# Fitting a minibinder to an NADH:ubiquinone oxidoreductase-like subunit

The binder covers a largely nonpolar surface along the last helix of its target, together with the flexible tail that follows and parts of the first helix and a nearby strand. The target is an NADH:ubiquinone oxidoreductase-like 20 kDa subunit domain-containing protein from Sulfolobaceae. All structures here are computed models, and every binding outcome is a prediction drawn from them, not a measurement.

Target sequence: MDYCEVLEKVLKSNVVWIEAQSCSGESVSILKSGCKALDEMFFQSSPFKIFSLMCAEKSGLEYLKDVLSQEDFILVIEGAIPKDERLCYVGDMTCNELIMRLSQKAKAIIAVGSCAVNGGIIRELGYMGVREFLGKPVYEVPGCPASDKMMIAMIYQALAGGKP

Starting binder sequence: GFLSKDGSKDKLKEFADMAKEFAKKMAKKNGKNEKLANTAIDAINIFLSDDDDDDDVDAEDIFAFLLNLLKSVAKDNDDDEEEFQEIADAFF

Modelled complex:
């Protein structure tokens, strides 16, 4: 199968993508793939969902309700997690608590980009990667920005039930 | 490191071809491995089929990524983990 065929399968799958503190734009990289299937899937209902913690267009409670209602999904985390949880809230829940709850429900967890892997360029500002935050192994796709081919390939493998 | 950056494209392709053959072997062994192996083969083929964007990605990162894919296939069976280690050792 080629990249666009794999991307189509990923976009038809139940994926929750969390945009935490990131300056590299991994989710944008996927959206700019140039695949015809992506254009069509974006205008149709898709179980692949992106939640930005840095852009709250919904109310905090409505956002939390939507995100926490997701079931049977692969969790993708873009961006770094603050060691001081007081730096990020969605409603009255810290971003750290939200990510922890999602991680406990997810079928697999994928950290994409250097910020999510090890804190990246903001590590010195008190940010950490997903593995450090959760205290357990996760899939990791390095890069600043991470390669769209690597990210999609890793999600595709996680959907098949591989272990990190 | 792994394959050096100065010769890495040819070595990376050789490793990806070996990784694909390992995954095909796992697909033949039993049905539980078949899905994991086929998804790994599809993932590896993404990197073998197209030259328009791979120049921006470090070859070392691609190599590490391919090793992780093979590891995920091998973790389903202890004997397969030993065979995976032999393949990885061939490129170190």
């Amino acid at each position: 199968m080629d990249y666009c065929e794999v991307l189509e399968k990923v976009l038809k799958s139940n994926v929750v993508w969390i945009e935490a503190q990131s300056c590299s734009g991994e989710s944008v990289s996927i959206l700019k793939s140039g695949c015809k299937a992506l254009d069509e899937m974006f205008f149709q209902s898709s179980p692949f969902k992106i939640f930005s913690l840095m852009c709250a267009e919904k109310s905090g409670l409505e956002y939390l309700k939507d995100v926490l209602s997701q079931e049977d999904f692969i969790l993708v985390i873009e961006g770094a997690i603050p060691k001081d949880e007081r730096l990020c809230y969605v409603g009255d829940m810290t971003c750290n608590e939200l990510i922890m709850r999602l991680s406990q429900k997810a079928k697999a967890i994928i950290a994409v980009g250097s910020c999510a892997v090890n804190g990246g360029i903001i590590r010195e500002l008190g940010y950490m990667g997903v593995r450090e935050f959760l205290g357990k192994p996760v899939y990791e796709v390095p890069g600043c920005p991470a390669s769209d081919k690597m990210m999609i390939a890793m999600i595709y493998q996680a959907l098949a039930g591989g272990k990190p | 490191g792994f394959l050096s950056k100065d010769g890495s494209k040819d070595k990376l392709k050789e490793f990806a071809d070996m990784a694909k053959e390992f995954a095909k072997k796992m697909a033949k062994k039993n049905g539980k491995n078949e899905k994991l192996a086929n998804t790994a083969i599809d993932a590896i083929n993404i990197f073998l089929s197209d030259d328009d964007d791979d120049d921006d990605v470090d070859a070392e990162d691609i190599f590490a990524f391919l090793l992780n894919l093979l590891k995920s296939v091998a973790k389903d069976n202890d004997d397969d983990e030993e065979e995976f280690q032999e393949i990885a050792d061939a490129f170190f």

The 92-residue binder meets this surface with its second and third helices and the acidic loop between them. Each trial edits the baseline, meaning the best binder so far, and is compared with it.

## 1. Leu36 to Arg

Leu36 to Arg is predicted to weaken binding. In the binder's second helix, leucine rests against the target's Ala160, Gly161 and Gly162. With arginine, the complex cannot be modelled reliably. That patch offers no countercharge, so it probably suits a long, charged side chain poorly. Leucine stays.

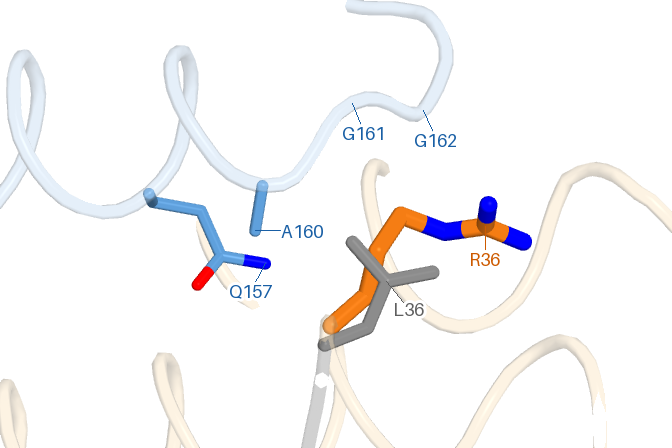
Leu36 to Arg near the target's Ala160, Gly161 and Gly162, with the old side chain gray, the new one orange and target residues blue. These views use one predicted model apiece and draw its polar contacts as dashes; the text counts only contacts that most of the models share.

## 2. Leu69 to Ile

The Leu69 to Ile variant is predicted to perform on par with the baseline. From the third helix, leucine touches the target's Gln157. Isoleucine keeps that contact and adds Met154, while the binder's Val57 loses the target's Met150. These similarly sized nonpolar residues seem interchangeable here, and the baseline stands.

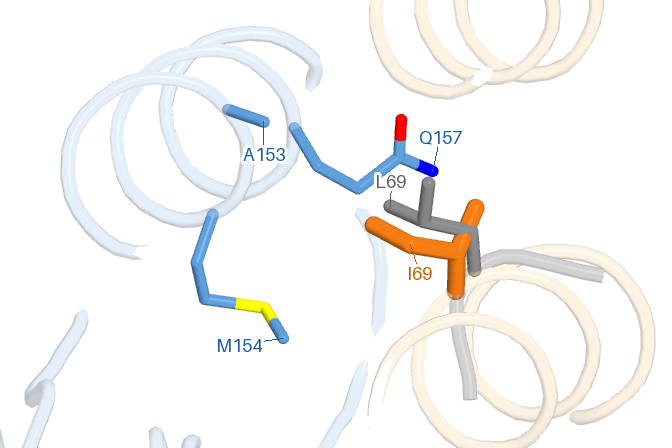
Leu69 to Ile beside the target's Ala153, Met154 and Gln157.

## 3. Asp53 to Glu and Ser72 to Gly

Between the baseline and the variant with Asp53 to Glu and Ser72 to Gly, neither is the better predicted binder. In the loop, Asp53 lies near the target's like-charged Asp148; in the third helix, Ser72 hydrogen-bonds to the target's Gln157. Neither replacement keeps a lasting contact, though the binder's Leu36 now reaches Gln157. Relief of repulsion may offset the lost bond, or both may matter little. Neither edit is kept.

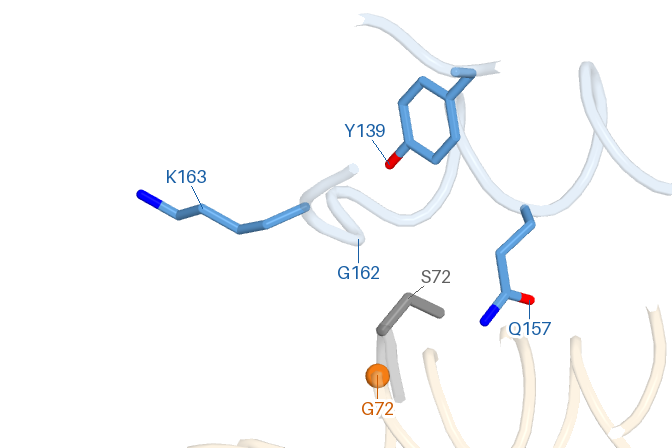
Ser72 to Gly near the target's Tyr139, Gln157, Gly162 and Lys163.

## 4. Thr39 to Leu and Asp50 to Trp

Together, Thr39 to Leu and Asp50 to Trp make predicted binding far worse. Thr39, in the second helix, sits against the target's Tyr156 and Ala160, while Asp50 in the loop only grazes the target's Lys149. The variant has no dependable placement. Both edits add bulk, so crowding is plausible, but either could be responsible. Both are dropped.

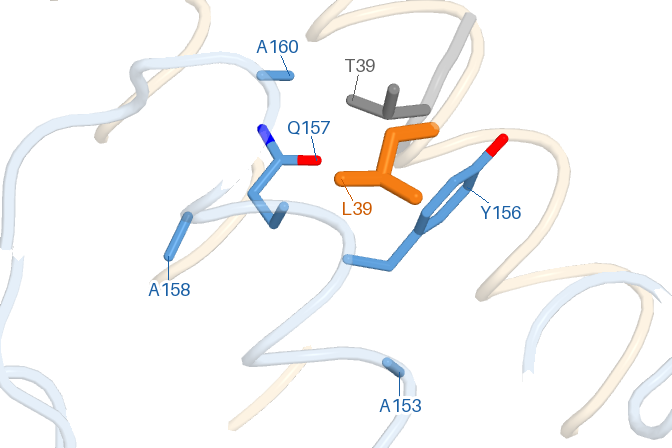
Thr39 to Leu, laid onto the earlier design's pose, near the target's Tyr156, Gln157 and Ala160.

## 5. Phe47 to Leu and Ala64 to Asp

The variant with Phe47 to Leu and Ala64 to Asp is predicted to outperform the baseline. In the second helix, phenylalanine contacts the target's Met150, whereas leucine meets both Met150 and Lys149. Position 64, in the third helix, makes no lasting contact before or after.

Elsewhere, the binder's Asp42 gains a hydrogen bond to the backbone of the target's Met1. The binder's Ile62 leaves the target's Met150, and its Ser72 and Lys75 lose their hydrogen bonds. The flexible leucine may fit better than a ring, but the edits cannot be credited separately. Both enter the baseline.

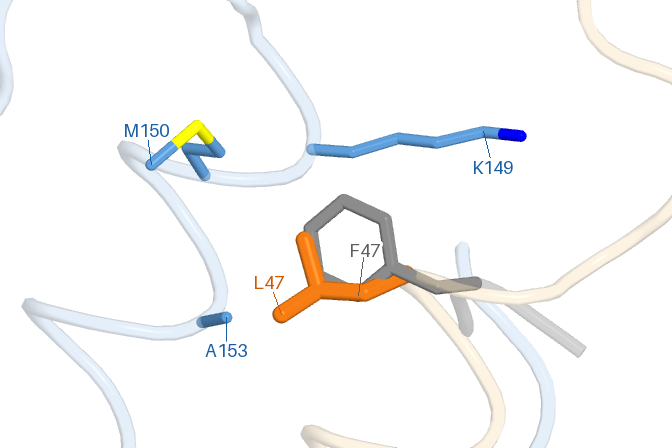
Phe47 to Leu beside the target's Lys149, Met150 and Ala153.

## 6. Leu47 to His

Of the baseline and the Leu47 to His variant, the baseline is by far the better predicted binder. Leucine lies against the target's Met150 and Lys149, whose long stem is nonpolar. Histidine yields no trustworthy complex. Its rigid, polar ring may be costly to bury without suitable hydrogen-bond partners. Leucine remains.

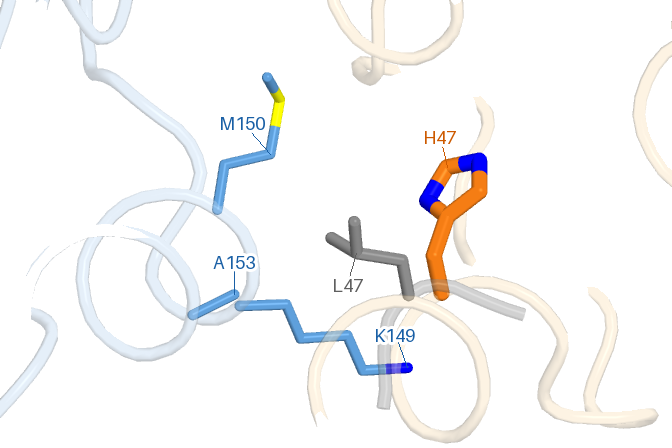
Leu47 to His, laid onto the earlier design's pose, beside the target's Lys149, Met150 and Ala153.

## 7. Lys35 to Tyr and Phe65 to Trp

Lys35 to Tyr with Phe65 to Trp is predicted to make binding much worse. Position 35, in the second helix, still touches the target's Ala160. Position 65, in the third, still meets the target's Met150, Ala153 and Met154, and the binder's Val57 gains the target's Ser147. These contacts do not explain the decline. The larger tryptophan may strain the fit, but tyrosine could also contribute. The baseline is unchanged.

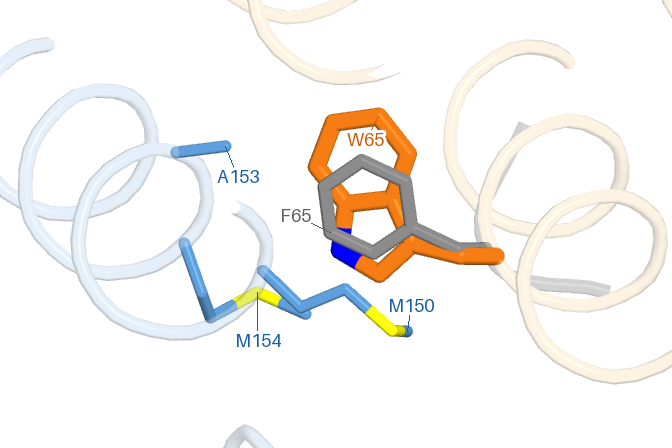
Phe65 to Trp against the target's Met150, Ala153 and Met154.

## 8. Ala43 to Lys and Val57 to Arg

The variant with Ala43 to Lys and Val57 to Arg is predicted to perform far below the baseline. Ala43, in the second helix, faces the target's Ala153, a pairing that lets helices approach closely. Val57, in the loop, brushes the target's Ser147 and Met150. The variant cannot be placed with confidence. Either long, positive side chain could crowd the surface or repel the target's Lys149. Neither is adopted.

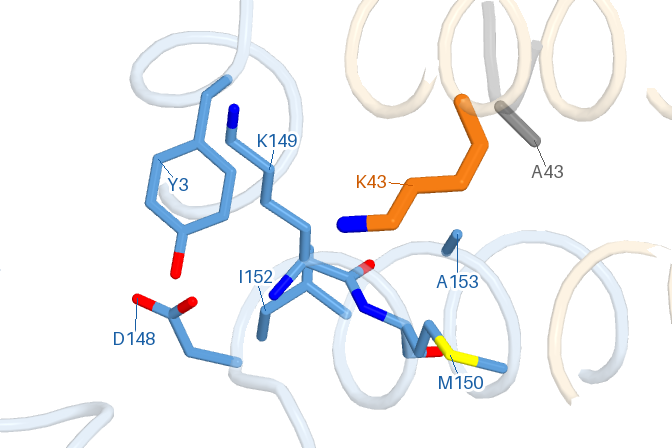
Ala43 to Lys, laid onto the earlier design's pose, near the target's Tyr3, Lys149, Met150 and Ala153.

## 9. Asn68 to Gln

Of the baseline and the Asn68 to Gln variant, the better predicted binder is the variant. Asparagine, in the third helix, has no stable target contact. Glutamine hydrogen-bonds to the backbone of the target's Glu140 and nestles against Glu140 and Met154. One extra methylene apparently brings the amide within reach of the strand.

The binder's Ser72 also meets the target's Tyr139 and regains its bond to Gln157, while the binder's Lys75 bonds again to the backbone of the target's Pro164. Gln68 is carried forward.

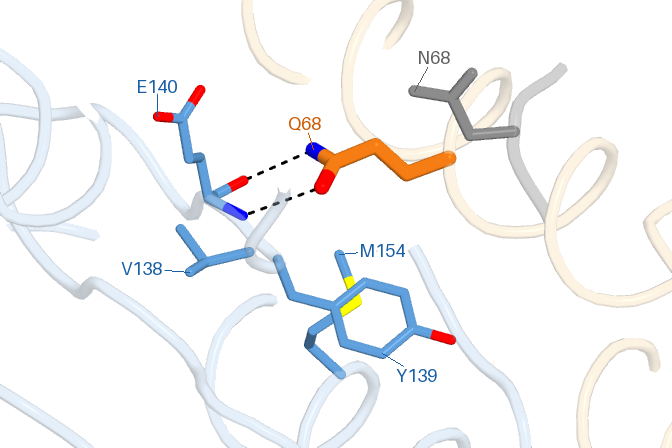
Asn68 to Gln beside the target's Tyr139, Glu140 and Met154.

## 10. Leu47 to Thr

Leu47 to Thr leaves predicted binding about the same. Threonine only skims the target's Lys149, Met150 and Ala153, where leucine sat firmly against the first two. Close packing here thus seems dispensable, and polarity alone cannot explain histidine's result. Burying a bulky polar group is the likelier problem. The baseline keeps leucine.

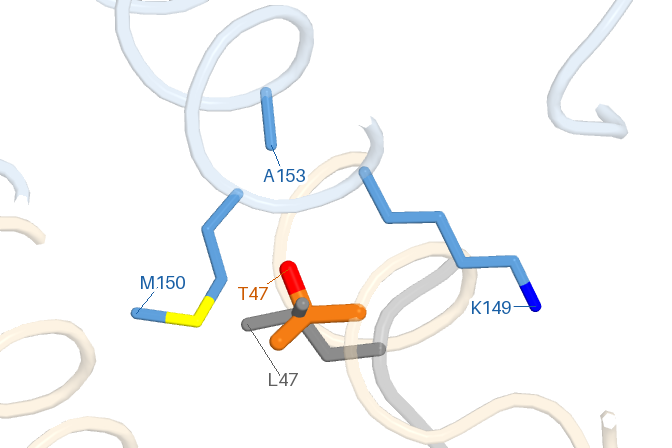
Leu47 to Thr beside the target's Lys149, Met150 and Ala153.

## 11. Gln68 to Val

The Gln68 to Val variant is predicted to perform worse than the baseline. Valine touches the target's Tyr139 and Met154, but cannot hydrogen-bond through its side chain to the Glu140 backbone. The binder's Asp54 also loses its salt bridge to the target's Lys149, and its Ser72 leaves Tyr139. Position 68 seems to need both reach and a polar tip, so glutamine stays.

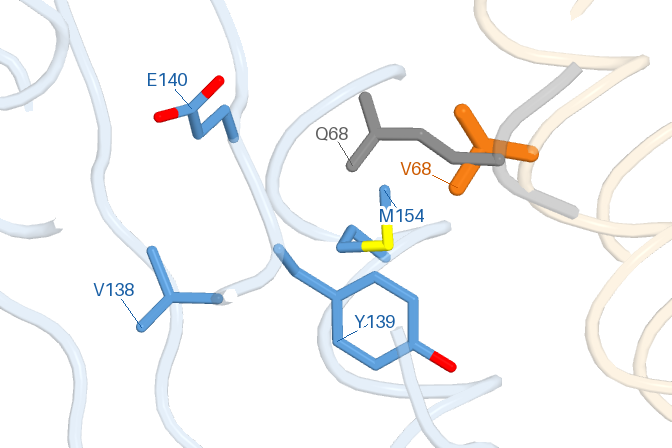
Gln68 to Val beside the target's Tyr139, Glu140 and Met154.

## 12. Asp51 to Met

Between the baseline and the Asp51 to Met variant, the prediction favors neither. Asp51, in the loop, forms a salt bridge with the target's Lys149, whereas methionine finds no steady partner. The binder's Asp54 loses its bridge too, its Ala43 leaves the target's Ala153, and its Asp50 moves against Lys149. These bridges may contribute little, as is common for charge pairs exposed to water. Asp51 is retained.

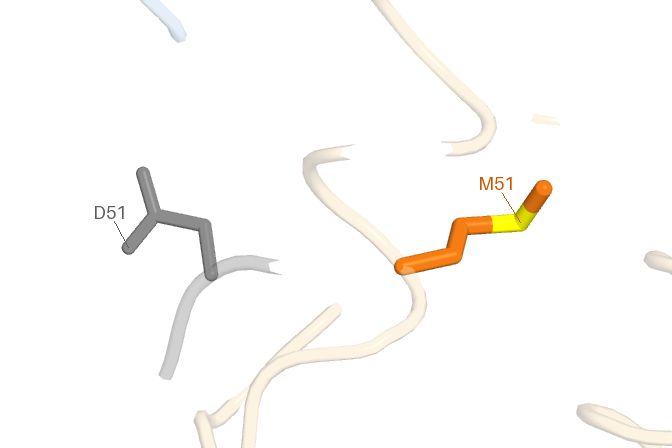
Asp51 to Met, with the old binder laid onto the new pose and no target residue close enough to be drawn.

## 13. Thr39 to Met

Thr39 to Met is predicted to weaken binding. Methionine keeps threonine's contacts with the target's Tyr156 and Ala160 and adds Leu159, while the binder's Asp54 loses its bridge to the target's Lys149. Losing that bridge was tolerated in the previous trial, so a likelier cause is a long side chain disturbing the fit between helices. Threonine stays.

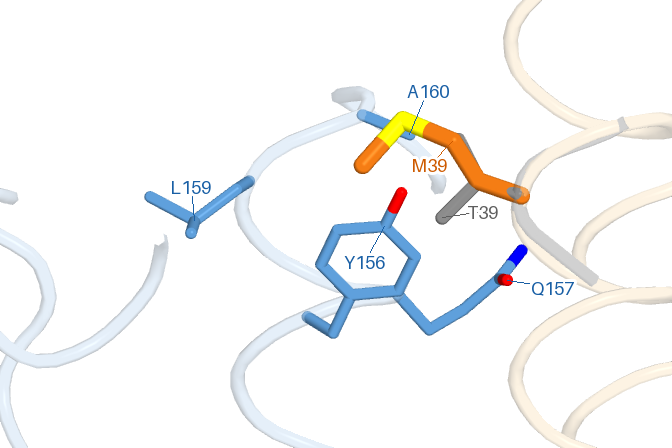
Thr39 to Met beside the target's Tyr156, Leu159 and Ala160.

## 14. Phe65 to Val

The Phe65 to Val variant is predicted to perform better than the baseline. Valine keeps the target's Met150 and Met154 but gives up Ala153, which the binder's Leu47 now reaches. The binder's Asp42 loses its hydrogen bond to the target's Tyr156. Removing the ring may let the helices settle more comfortably, consistent with the poor showing of the variant containing tryptophan. Val65 joins the baseline.

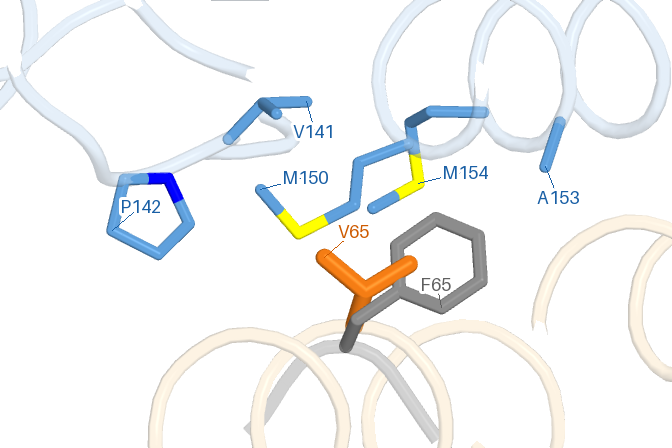
Phe65 to Val near the target's Pro142, Met150, Ala153 and Met154.

## 15. Thr39 to Ala

Of the baseline and the Thr39 to Ala variant, neither is predicted to bind better. Alanine keeps the target's Tyr156 but loses Ala160, and the binder's Lys75 gains contact with the target's Pro164. Shrinking position 39 is tolerated, while both variants that enlarged it fared worse, suggesting limited room. The baseline retains threonine.

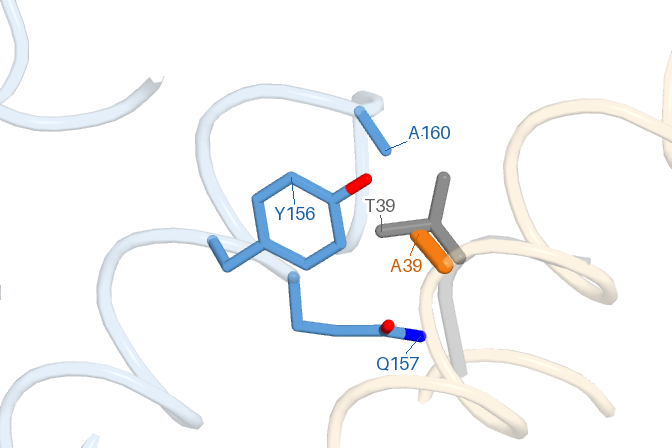
Thr39 to Ala beside the target's Tyr156, Gln157 and Ala160.

## 16. Leu36 to Gly

Leu36 to Gly makes predicted binding worse. Leucine covers the target's Ala160 and Gly162, whereas glycine scarcely reaches Gln157 and Ala160. A new hydrogen bond from the binder's Ser72 to the target's Tyr139 does not compensate. Glycine removes nonpolar surface and may loosen the helix. Taken with arginine's result, this points to a need for a sizeable nonpolar residue. Leucine is kept.

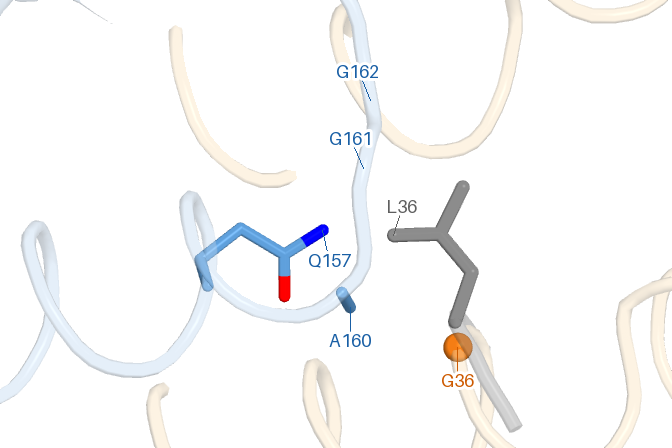
Leu36 to Gly near the target's Gln157, Ala160, Gly161 and Gly162.

## 17. Lys75 to Gln

The Lys75 to Gln variant is predicted to match the baseline. From the third helix, lysine hydrogen-bonds to the backbone of the target's Pro164. Glutamine bonds to the backbones of Lys163 and Pro164 and leans on Lys163, while the binder's Leu36 gains a backbone hydrogen bond to the target's Gln157. Extra bonds to a probably mobile tail may be worth little. The edit is not kept.

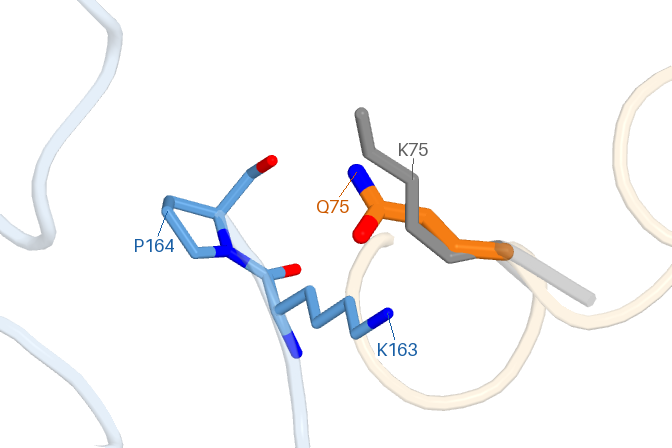
Lys75 to Gln beside the target's Lys163 and Pro164.

## The final design

The best design carries Phe47 to Leu, Ala64 to Asp, Phe65 to Val and Asn68 to Gln. It is predicted to bind far better than the start, with a confidently modelled interface.

Final binder sequence: GFLSKDGSKDKLKEFADMAKEFAKKMAKKNGKNEKLANTAIDAINILLSDDDDDDDVDAEDIFDVLLQLLKSVAKDNDDDEEEFQEIADAFF

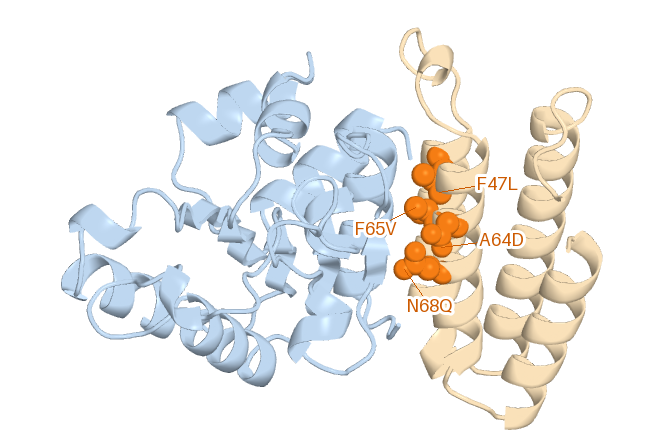
The final complex, with the target pale blue, the binder pale orange and side chains that differ from the start as orange spheres.

## What this target wants from a binder

The predictions favor modest nonpolar side chains along the target's last helix. The binder's Leu47 and Val65 cover the target's Met150, Ala153 and Met154, and its Leu36 covers Ala160 and Gly162. Position 47 also accepts threonine, and position 69 takes leucine or isoleucine. Position 39 favors threonine or alanine. Ala43 probably needs to stay small, though it was never edited alone. The binder's Ile46, against the target's Tyr3, Val6 and Lys149, is untested.

The clearest polar preference is for glutamine at binder position 68, reaching the target's Glu140 backbone. The loop's salt bridges to the target's Lys149 appear less important, as does the choice of lysine or glutamine at binder position 75.

The predictions disfavor arginine or glycine at binder position 36, long side chains at 39, histidine at 47 and valine at 68, and they prefer valine to an aromatic ring at 65. On this surface, a comfortable fit appears to matter more than added contact.